The target was a PknH-like extracellular domain-containing protein from Streptomyces.

Target sequence: MSGCPALEELSKHSDEVQFATKTSAGFTFGADSELGEELHSDTPSKLSAGLRRLMHAQTSCPTYTMTSGSTPLTVTVHKDSAPRPGPDAYAYTTTLNGPGGTSVLKTAAVRRGNVLVMLVGAPALVDGHIKAAVAKLPAS

Starting nanobody, numbered sequentially: QVQLVESGGGLVQPGGRLRLSCAASGFTIIILPMQWYRQSPGTERELVAAIIMFSKLIDYGDSVKGRFTISRDNAKTTVYLEMNSLKPEDTATYYCSALSVLGQYWGRGTQVTVSS

Predicted structure:
């Protein structure tokens, strides 16, 4: 990542945003729309601290550059309203621009108890599924 | 930590085909670019192909355009490299790479040998 000190600093402390367990699932909708889901488990305090640090870094730079192969991509980040009230709930939208075109991805993340759910995909898919994903988590 | 595990390498005749797989595992959903690189002894690593997960943004190295195809399965966090019309010059160790906001990660590589 070029042009984002917050992400550079986060990369030096990657252990602080790594959790005890992870499981992943993917879903395909309609005309090649895809939704990714990750579940992480750890202590509530580690999930809360790690999520806060990750999301702060991810939304600190409205634009930056990353290199994908030989081609630079311009990354634009927009902080979105949280998917639910209260702490440990975040959302942001990432626009990736390169010579092959533009891609828009939304990320939403919510912790409840010792489980963190993260969704990534097209904004409409993330918005349409985040409530159900959170409802399946253990109550705090 | 992100782990990248390549598979599918082997020995193949010129004109043949192979399919490489790279499975990513670990603690980040935000792996965006995934890439294939290759390296022969005494040379620098060169880009073969790159793809953005959850996206149709794709890039290829000039020497493989039209012969190789990169694809993804986001459900498994896996990328594939379909290699067709293989030439002796394609002989190399093929490495999977992933770029996340936490850094760049590399697999151990898989050997592809194209020989009569």
């Amino acid at each position: 990542m070029s042009g984002c000190p917050a992400l550079e600093e986060l990369s030096k402390h990657s252990d602080e945003v790594q959790f005890a367990t992870k499981t992943s699932a993917g879903f395909t909708f309609g005309a090649d729309s895809e939704l990714g889901e990750e579940l992480h488990s750890d202590t509530p305090s580690k999930l809360s601290a790690g999520l806060r640090r990750l999301m702060h870094a991810q939304t600190s730079c409205p634009t930056y550059t990353m290199t994908s192969g030989s081609t630079p991509l311009t990354v634009t980040v927009h902080k979105d309203s949280a998917p639910r009230p209260g702490p440990d709930a975040y959302a942001y939208t990432t626009t990736l621009n390169g010579p092959g075109g533009t891609s828009v991805l939304k990320t939403a993340a919510v912790r409840r108890g010792n489980v963190l759910v993260m969704l990534v995909g097209a904004p409409a898919l993330v918005d349409g599924h985040i409530k159900a994903a959170v409802a399946k988590l253990p109550a705090s | 930590q992100v782990q990248l595990v390549e598979s599918g390498g082997g020995l193949v005749q010129p004109g043949g085909r192979l399919r490489l797989s790279c499975a990513a595992s670990g603690f980040t959903i935000i792996i965006l670019p995934m890439q294939w690189y290759r390296q022969s002894p005494g040379t620098e690593r060169e880009l073969v192909a790159a793809i953005i997960m959850f996206s149709k943004l794709i890039d290829y190295g000039d020497s493989v355009k039209g012969r190789f195809t990169i694809s993804r399965d986001n459900a498994k966090t896996t990328v594939y490299l379909e290699m067709n019309s293989l030439k002796p010059e394609d002989t190399a160790t093929y490495y999977c790479s992933a770029l996340s906001v936490l850094g760049q990660y590399w697999g151990r590589g898989t050997q592809v040998t194209v020989s009569s």

All structures and binding outcomes here were computed, and none was tested by experiment.

The first mutant was Gly26Asp/Ile29Arg/Ile30Glu/Ser55His. Gly26 had made a backbone hydrogen bond to target Lys22, Ile29 had rested on target Gly36–Glu38, Met118 and Val120, Ile30 on target Leu54, and Ser55 had grazed target Ser103. Predicted binding dropped sharply. No reliable pose emerged, perhaps because charges had replaced two hydrophobic contacts.

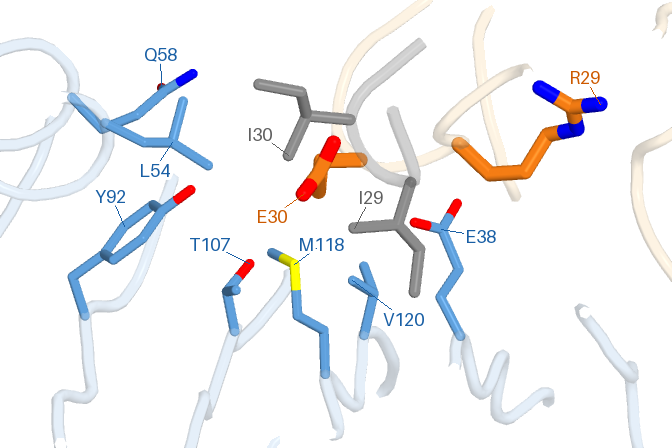
Ile29Arg/Ile30Glu, with old side chains gray, new ones orange, and target residues including Glu38, Leu54 and Met118 blue. These views use one predicted model apiece and draw its polar contacts as dashes; the description keeps to bonds found in a majority of the models.

Ile29Arg/Ser55Glu revisited two of those positions in the starting design. The complex was predicted to bind far less tightly and could not be modelled with confidence. Both mutants had introduced Arg29 and removed Ser55, so either change could have been responsible.

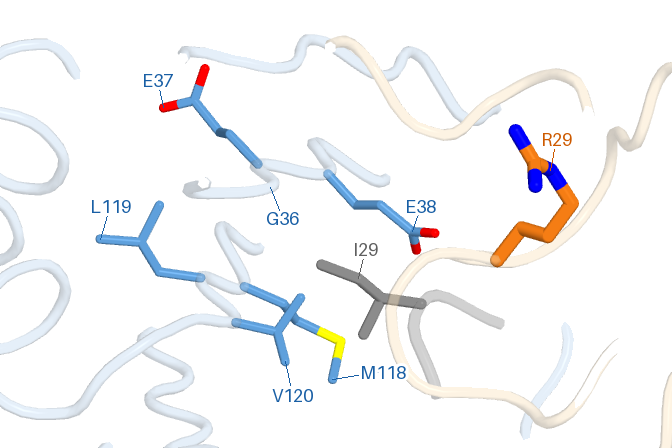
Ile29Arg, laid onto the earlier pose beside target Glu38, Met118 and Val120.

Ile29Lys/Pro33Leu/Leu57Ile again replaced Ile29, along with Pro33, which had touched target Met66, and Leu57, which had lain against target Gly100, Gly101 and Ser103. Binding rose in the model, and this mutant became the template for further mutations. Lys29 kept the backbone hydrogen bond to target Glu38 and added a salt bridge to it. Nearby, Thr28 gained a hydrogen bond to the same glutamate and Phe27 settled against target His40 and Met118, suggesting a better-seated CDR1.

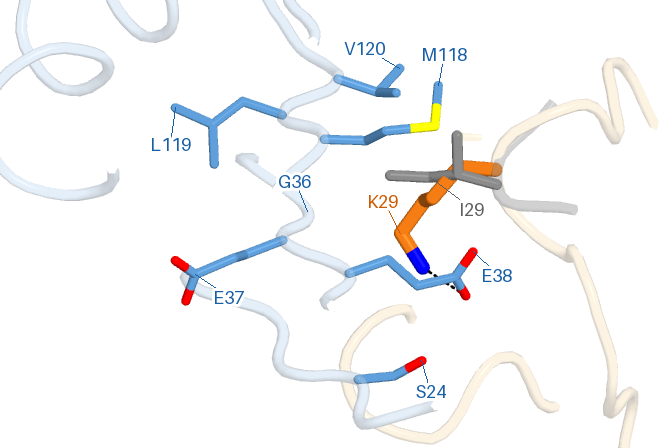
Ile29Lys beside target Gly36, Glu37, Glu38 and Val120.

Thr28Ser/Val101Ile altered the threonine bonded to target Glu38 and a CDR3 valine resting on target Gln58. Predicted binding fell. Ser28 hydrogen-bonded to target Lys22 and Glu38, and Ile101 reached target Leu7, but position 28 lost its backbone bond and Phe54 lost contact with target Glu34. Such losses may have outweighed the gains.

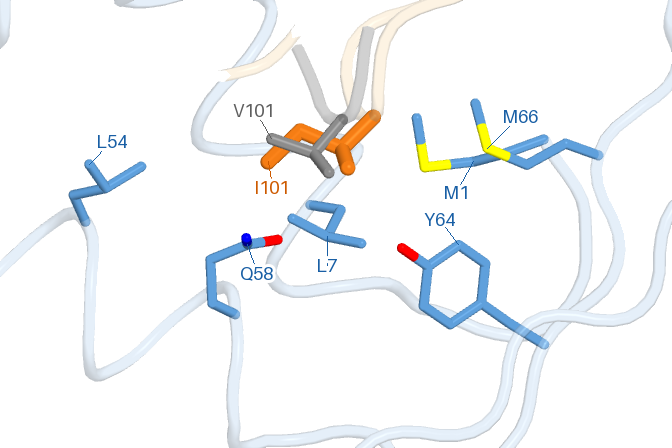
Val101Ile among target Leu7, Leu54 and Gln58.

Gly26Ser/Phe27Tyr/Ser55Gly/Ser100Phe spanned all three CDRs. Phe27 had nestled among target Val17, Phe19, His40, Leu54 and Met118, Ser55 had hydrogen-bonded to target Ser103, and the other two had made only glancing contacts. The complex was expected to bind far less tightly than the template. With no dependable pose the cause remained open, although a hydroxyl could have been costly in the largely apolar site of Phe27.

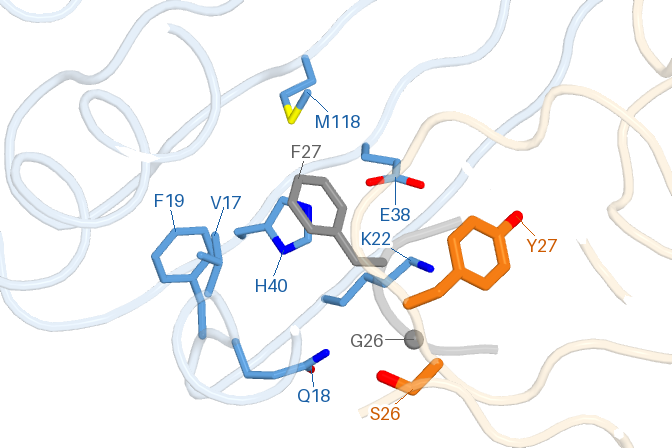
Gly26Ser/Phe27Tyr near target Val17, Phe19, Lys22 and His40.

Asp59His/Leu99Lys replaced a CDR2 aspartate with no stable partner and a CDR3 leucine lying on target Met66. Binding dropped steeply, according to the model. His59 met target Pro99 and Lys99 bonded to the backbone of target Thr67, but the salt bridge from Lys29 to target Glu38 disappeared. The new contacts may have come at the expense of the fit elsewhere.

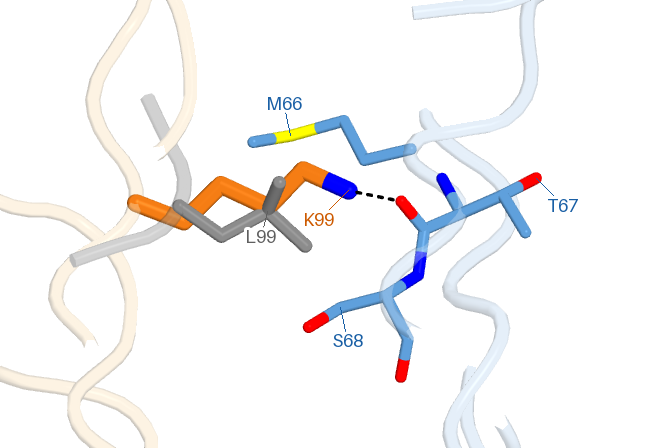
Leu99Lys beside target Met66, Thr67 and Ser68.

Ser100Met/Val101Trp/Tyr105Thr changed CDR3, where Val101 had contacted target Gln58, Ser100 had brushed target Met1 and Met66, and Tyr105 had skimmed target Ser14. Computed binding fell far below that of the template. No credible pose was found; possibly two adjacent, enlarged side chains could not be accommodated.

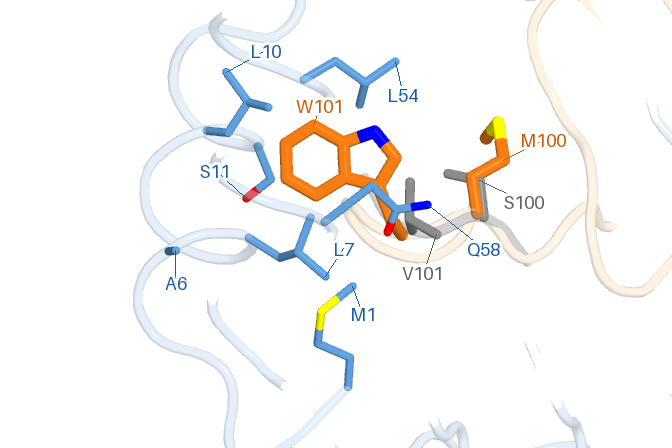
Ser100Met/Val101Trp, laid onto the earlier pose near target Met1, Leu7 and Gln58.

Ser100Thr/Val101Pro replaced the same serine and valine. The complex was predicted to bind more tightly, and this mutant became the template. Pro101 touched target Leu7 as well as Gln58, Thr100 remained marginal, and Thr28 gained a hydrogen bond to target Lys22. Since Ile101 had also reached Leu7, any benefit of proline may have come from its compactness or its stiffening of the loop.

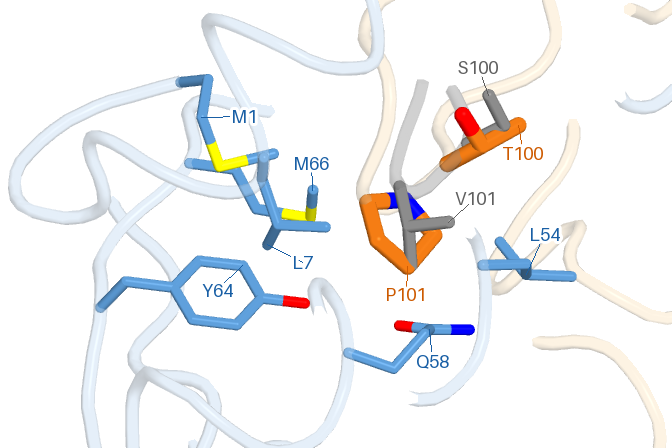
Ser100Thr/Val101Pro near target Leu7, Gln58 and Met66.

Pro101Tyr/Tyr105Leu exchanged that proline and the tyrosine bordering target Ser14. Modelled binding dropped greatly, and no trustworthy pose remained. As with Trp101, an aromatic ring may have been too large here, although both mutants had also lost Tyr105.

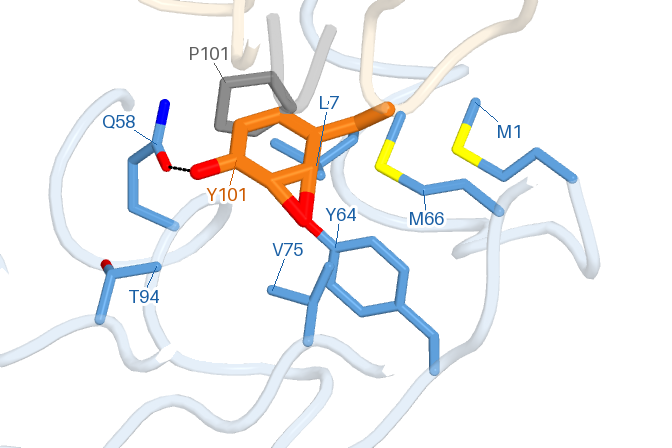
Pro101Tyr among target Leu7, Gln58 and Tyr64.

Phe27Tyr/Phe54Tyr/Lys56Ser/Ile57Thr altered Phe27 in its apolar site and three CDR2 residues. Phe54 had covered target Glu34–Gly36, Leu105 and Val120, Lys56 had paired with target Asp32, and Ile57 had lain along target Gly100–Thr102. Predicted binding declined sharply. Tyr27 only grazed target Val17 and Gln18, Tyr54 kept just target Gly36 and Val120, and Ser56 could form no salt bridge. A hydrogen bond from Thr57 to target Ser103 apparently could not repay these losses.

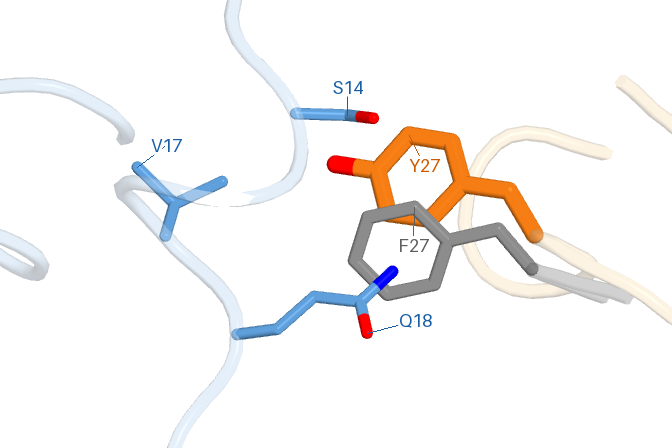
Phe27Tyr near target Ser14, Val17 and Gln18, with the old binder laid onto the new pose.

Thr28Glu/Phe54Tyr/Lys56Trp/Thr100Val again replaced Phe54 and Lys56, together with Thr28, bonded to target Lys22 and Glu38, and the marginal Thr100. The complex was computed to bind much less tightly than the template. Its pose was uncertain, so repulsion between Glu28 and target Glu38 was only one possible explanation.

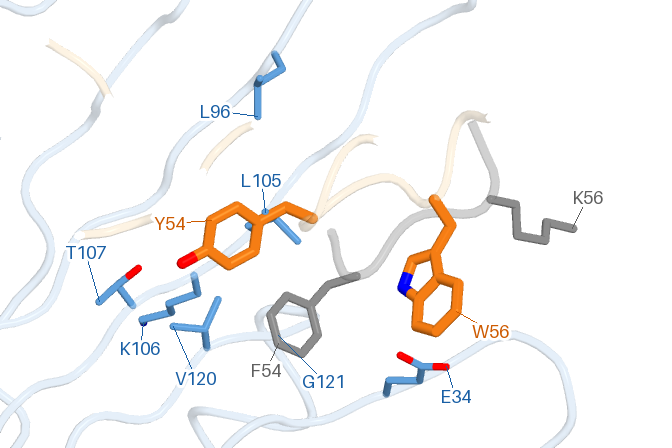
Phe54Tyr/Lys56Trp, laid onto the earlier pose near target Glu34, Leu105 and Val120.

Phe54Tyr/Leu99Tyr/Tyr105Asp changed Phe54 on the target's strands, Leu99 on target Met66 and Ser68, and the peripheral Tyr105. Binding fell heavily in the model. Tyr99 bonded to the backbone of target Thr67, but Tyr54 lost target Glu34 and Leu35, and Asp105 found no lasting partner. The site of Phe54 seemed ill suited to a hydroxyl, though that mutation was never tested alone.

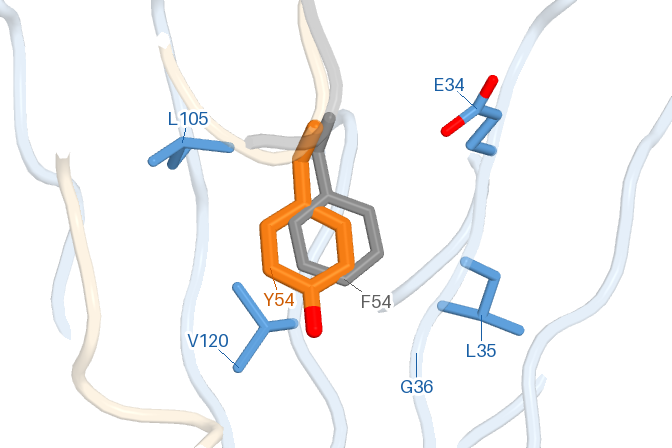
Phe54Tyr beside target Glu34, Leu35, Gly36, Leu105 and Val120.

Phe27Ile/Phe54Gln/Ile57Leu replaced both closely packed phenylalanines and the isoleucine along target Gly100–Thr102. Expected binding dropped steeply. Ile27 no longer reached target Leu116 or Met118, Gln54 kept only target Leu105 and Val120, and Leu57 made only faint contact. The broad aromatic rings had probably filled their sites better.

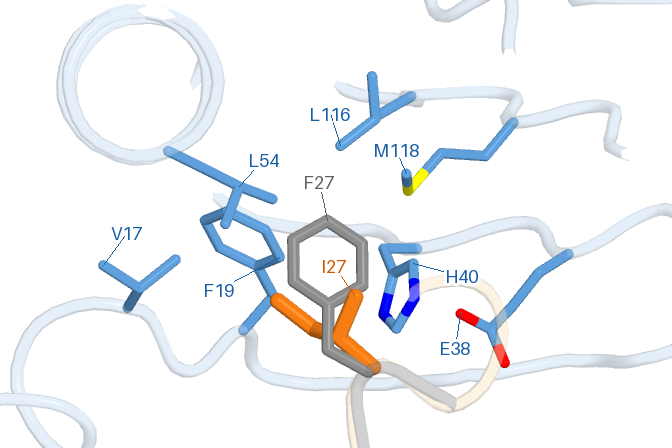
Phe27Ile among target Val17, Phe19, His40, Leu54 and Met118.

Thr28Ile/Lys29Ala/Thr100Ser/Gly103Arg removed the side chains bonded to target Lys22 and Glu38, restored Ser100, and replaced a CDR3 glycine without stable contacts. The complex was predicted to bind more tightly, making this mutant the template. Ile28 and Ala29 retained their backbone bonds to target Glu38, and Ala29 touched target Met118, so the salt bridge appeared dispensable. Arg103 hydrogen-bonded to target Ser14 and the backbone of Ser11, plausibly anchoring CDR3 to that helical surface.

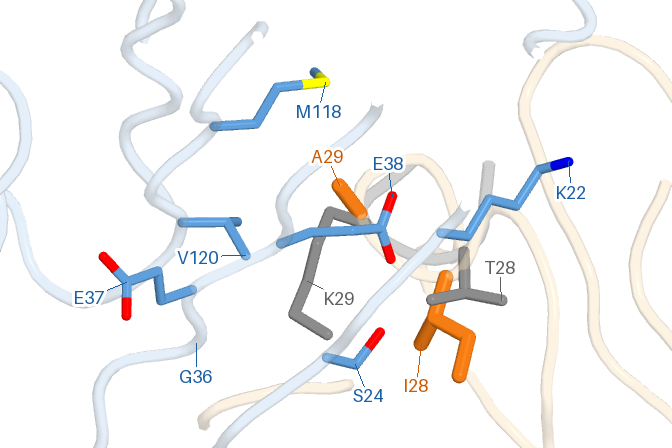
Thr28Ile/Lys29Ala beside target Lys22, Glu38 and Met118.

Leu33Thr/Phe54Leu changed a leucine resting on target Leu73 and the ring spanning target Glu34–Gly36, Leu105, Val120 and Gly121. Binding decreased, according to the model. Thr33 hydrogen-bonded to target Ser68 but left Leu73, while Leu54 lost target Leu35, Gly36 and Gly121. A flat ring may lie better than a branched side chain over the backbone exposed at glycines.

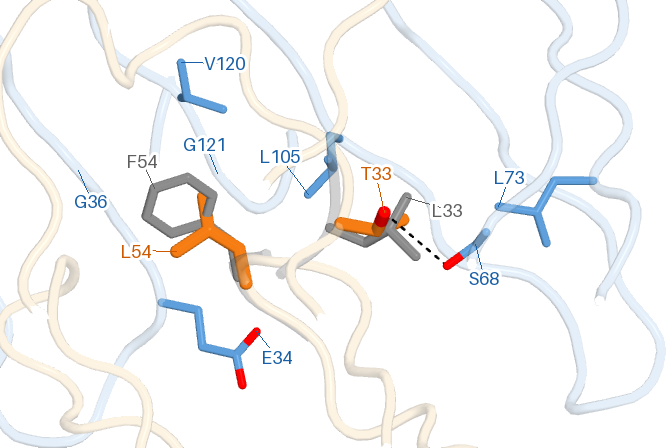
Leu33Thr/Phe54Leu near target Glu34, Ser68, Leu73 and Leu105.

Ile28Thr/Ala29Phe/Arg103Gly altered both residues whose backbones held target Glu38, and the arginine bonded to target Ser11 and Ser14. Predicted binding fell sharply. All those bonds vanished: Phe29 moved to target Leu10, Leu54 and Gln58, Thr28 shifted to target Val17–Phe19, and Phe27 lost target His40, Leu54 and Met118. Because earlier templates had tolerated Thr28 and Gly103, the bulky Phe29 was the likeliest cause of this rearrangement.

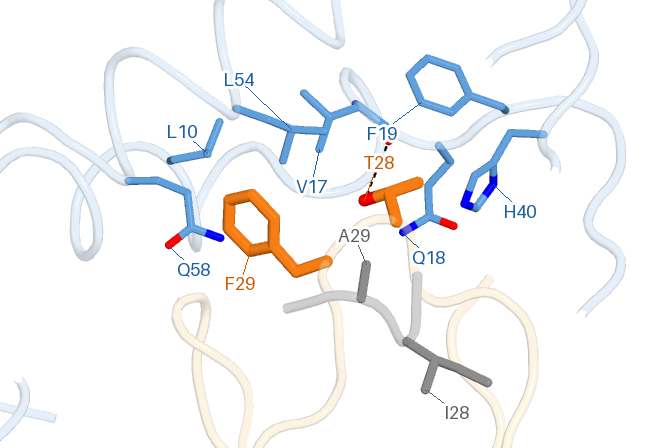
Ile28Thr/Ala29Phe near target Leu10, Val17 and Leu54, with the old binder laid onto the new pose.

The best design was therefore Thr28Ile/Ile29Ala/Pro33Leu/Leu57Ile/Val101Pro/Gly103Arg relative to the starting nanobody, and it was predicted to bind far better.

Final sequence: QVQLVESGGGLVQPGGRLRLSCAASGFIAIILLMQWYRQSPGTERELVAAIIMFSKIIDYGDSVKGRFTISRDNAKTTVYLEMNSLKPEDTATYYCSALSPLRQYWGRGTQVTVSS

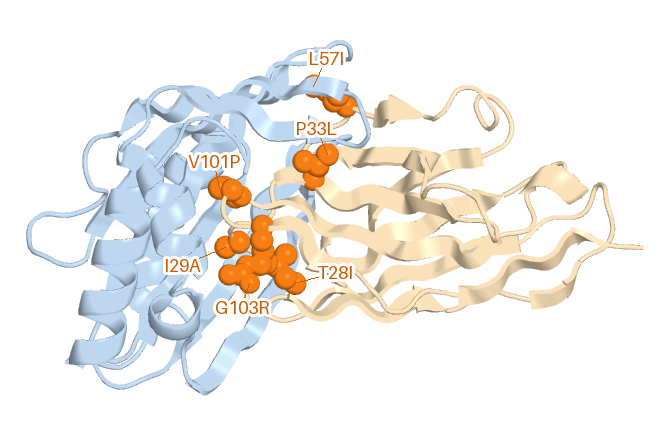
The final complex, with the target pale blue, the binder pale orange, and side chains differing from the start as orange spheres.

Although mutations were always tested in combination, the predictions consistently favored phenylalanine at binder positions 27 and 54, the first against target His40, Leu54 and Met118, the second across target Glu34–Gly36, Leu105 and Val120. They also favored backbone bonds from positions 28 and 29 to target Glu38, with alanine sufficing at 29. In CDR2, the best design kept Ser55 bonded to target Ser103, Lys56 paired with target Asp32, and Ile57 along the target's Gly100 loop. In CDR3, the preferred set was Leu99 on target Met66, a compact Pro101 against target Leu7, and Arg103 reaching target Ser11 and Ser14. The predictions disfavored mutants with tyrosine or non-aromatic residues at 27 or 54, arginine or phenylalanine at 29, or large aromatics at 101, and those that gained a hydrogen bond while surrendering the packing of either phenylalanine.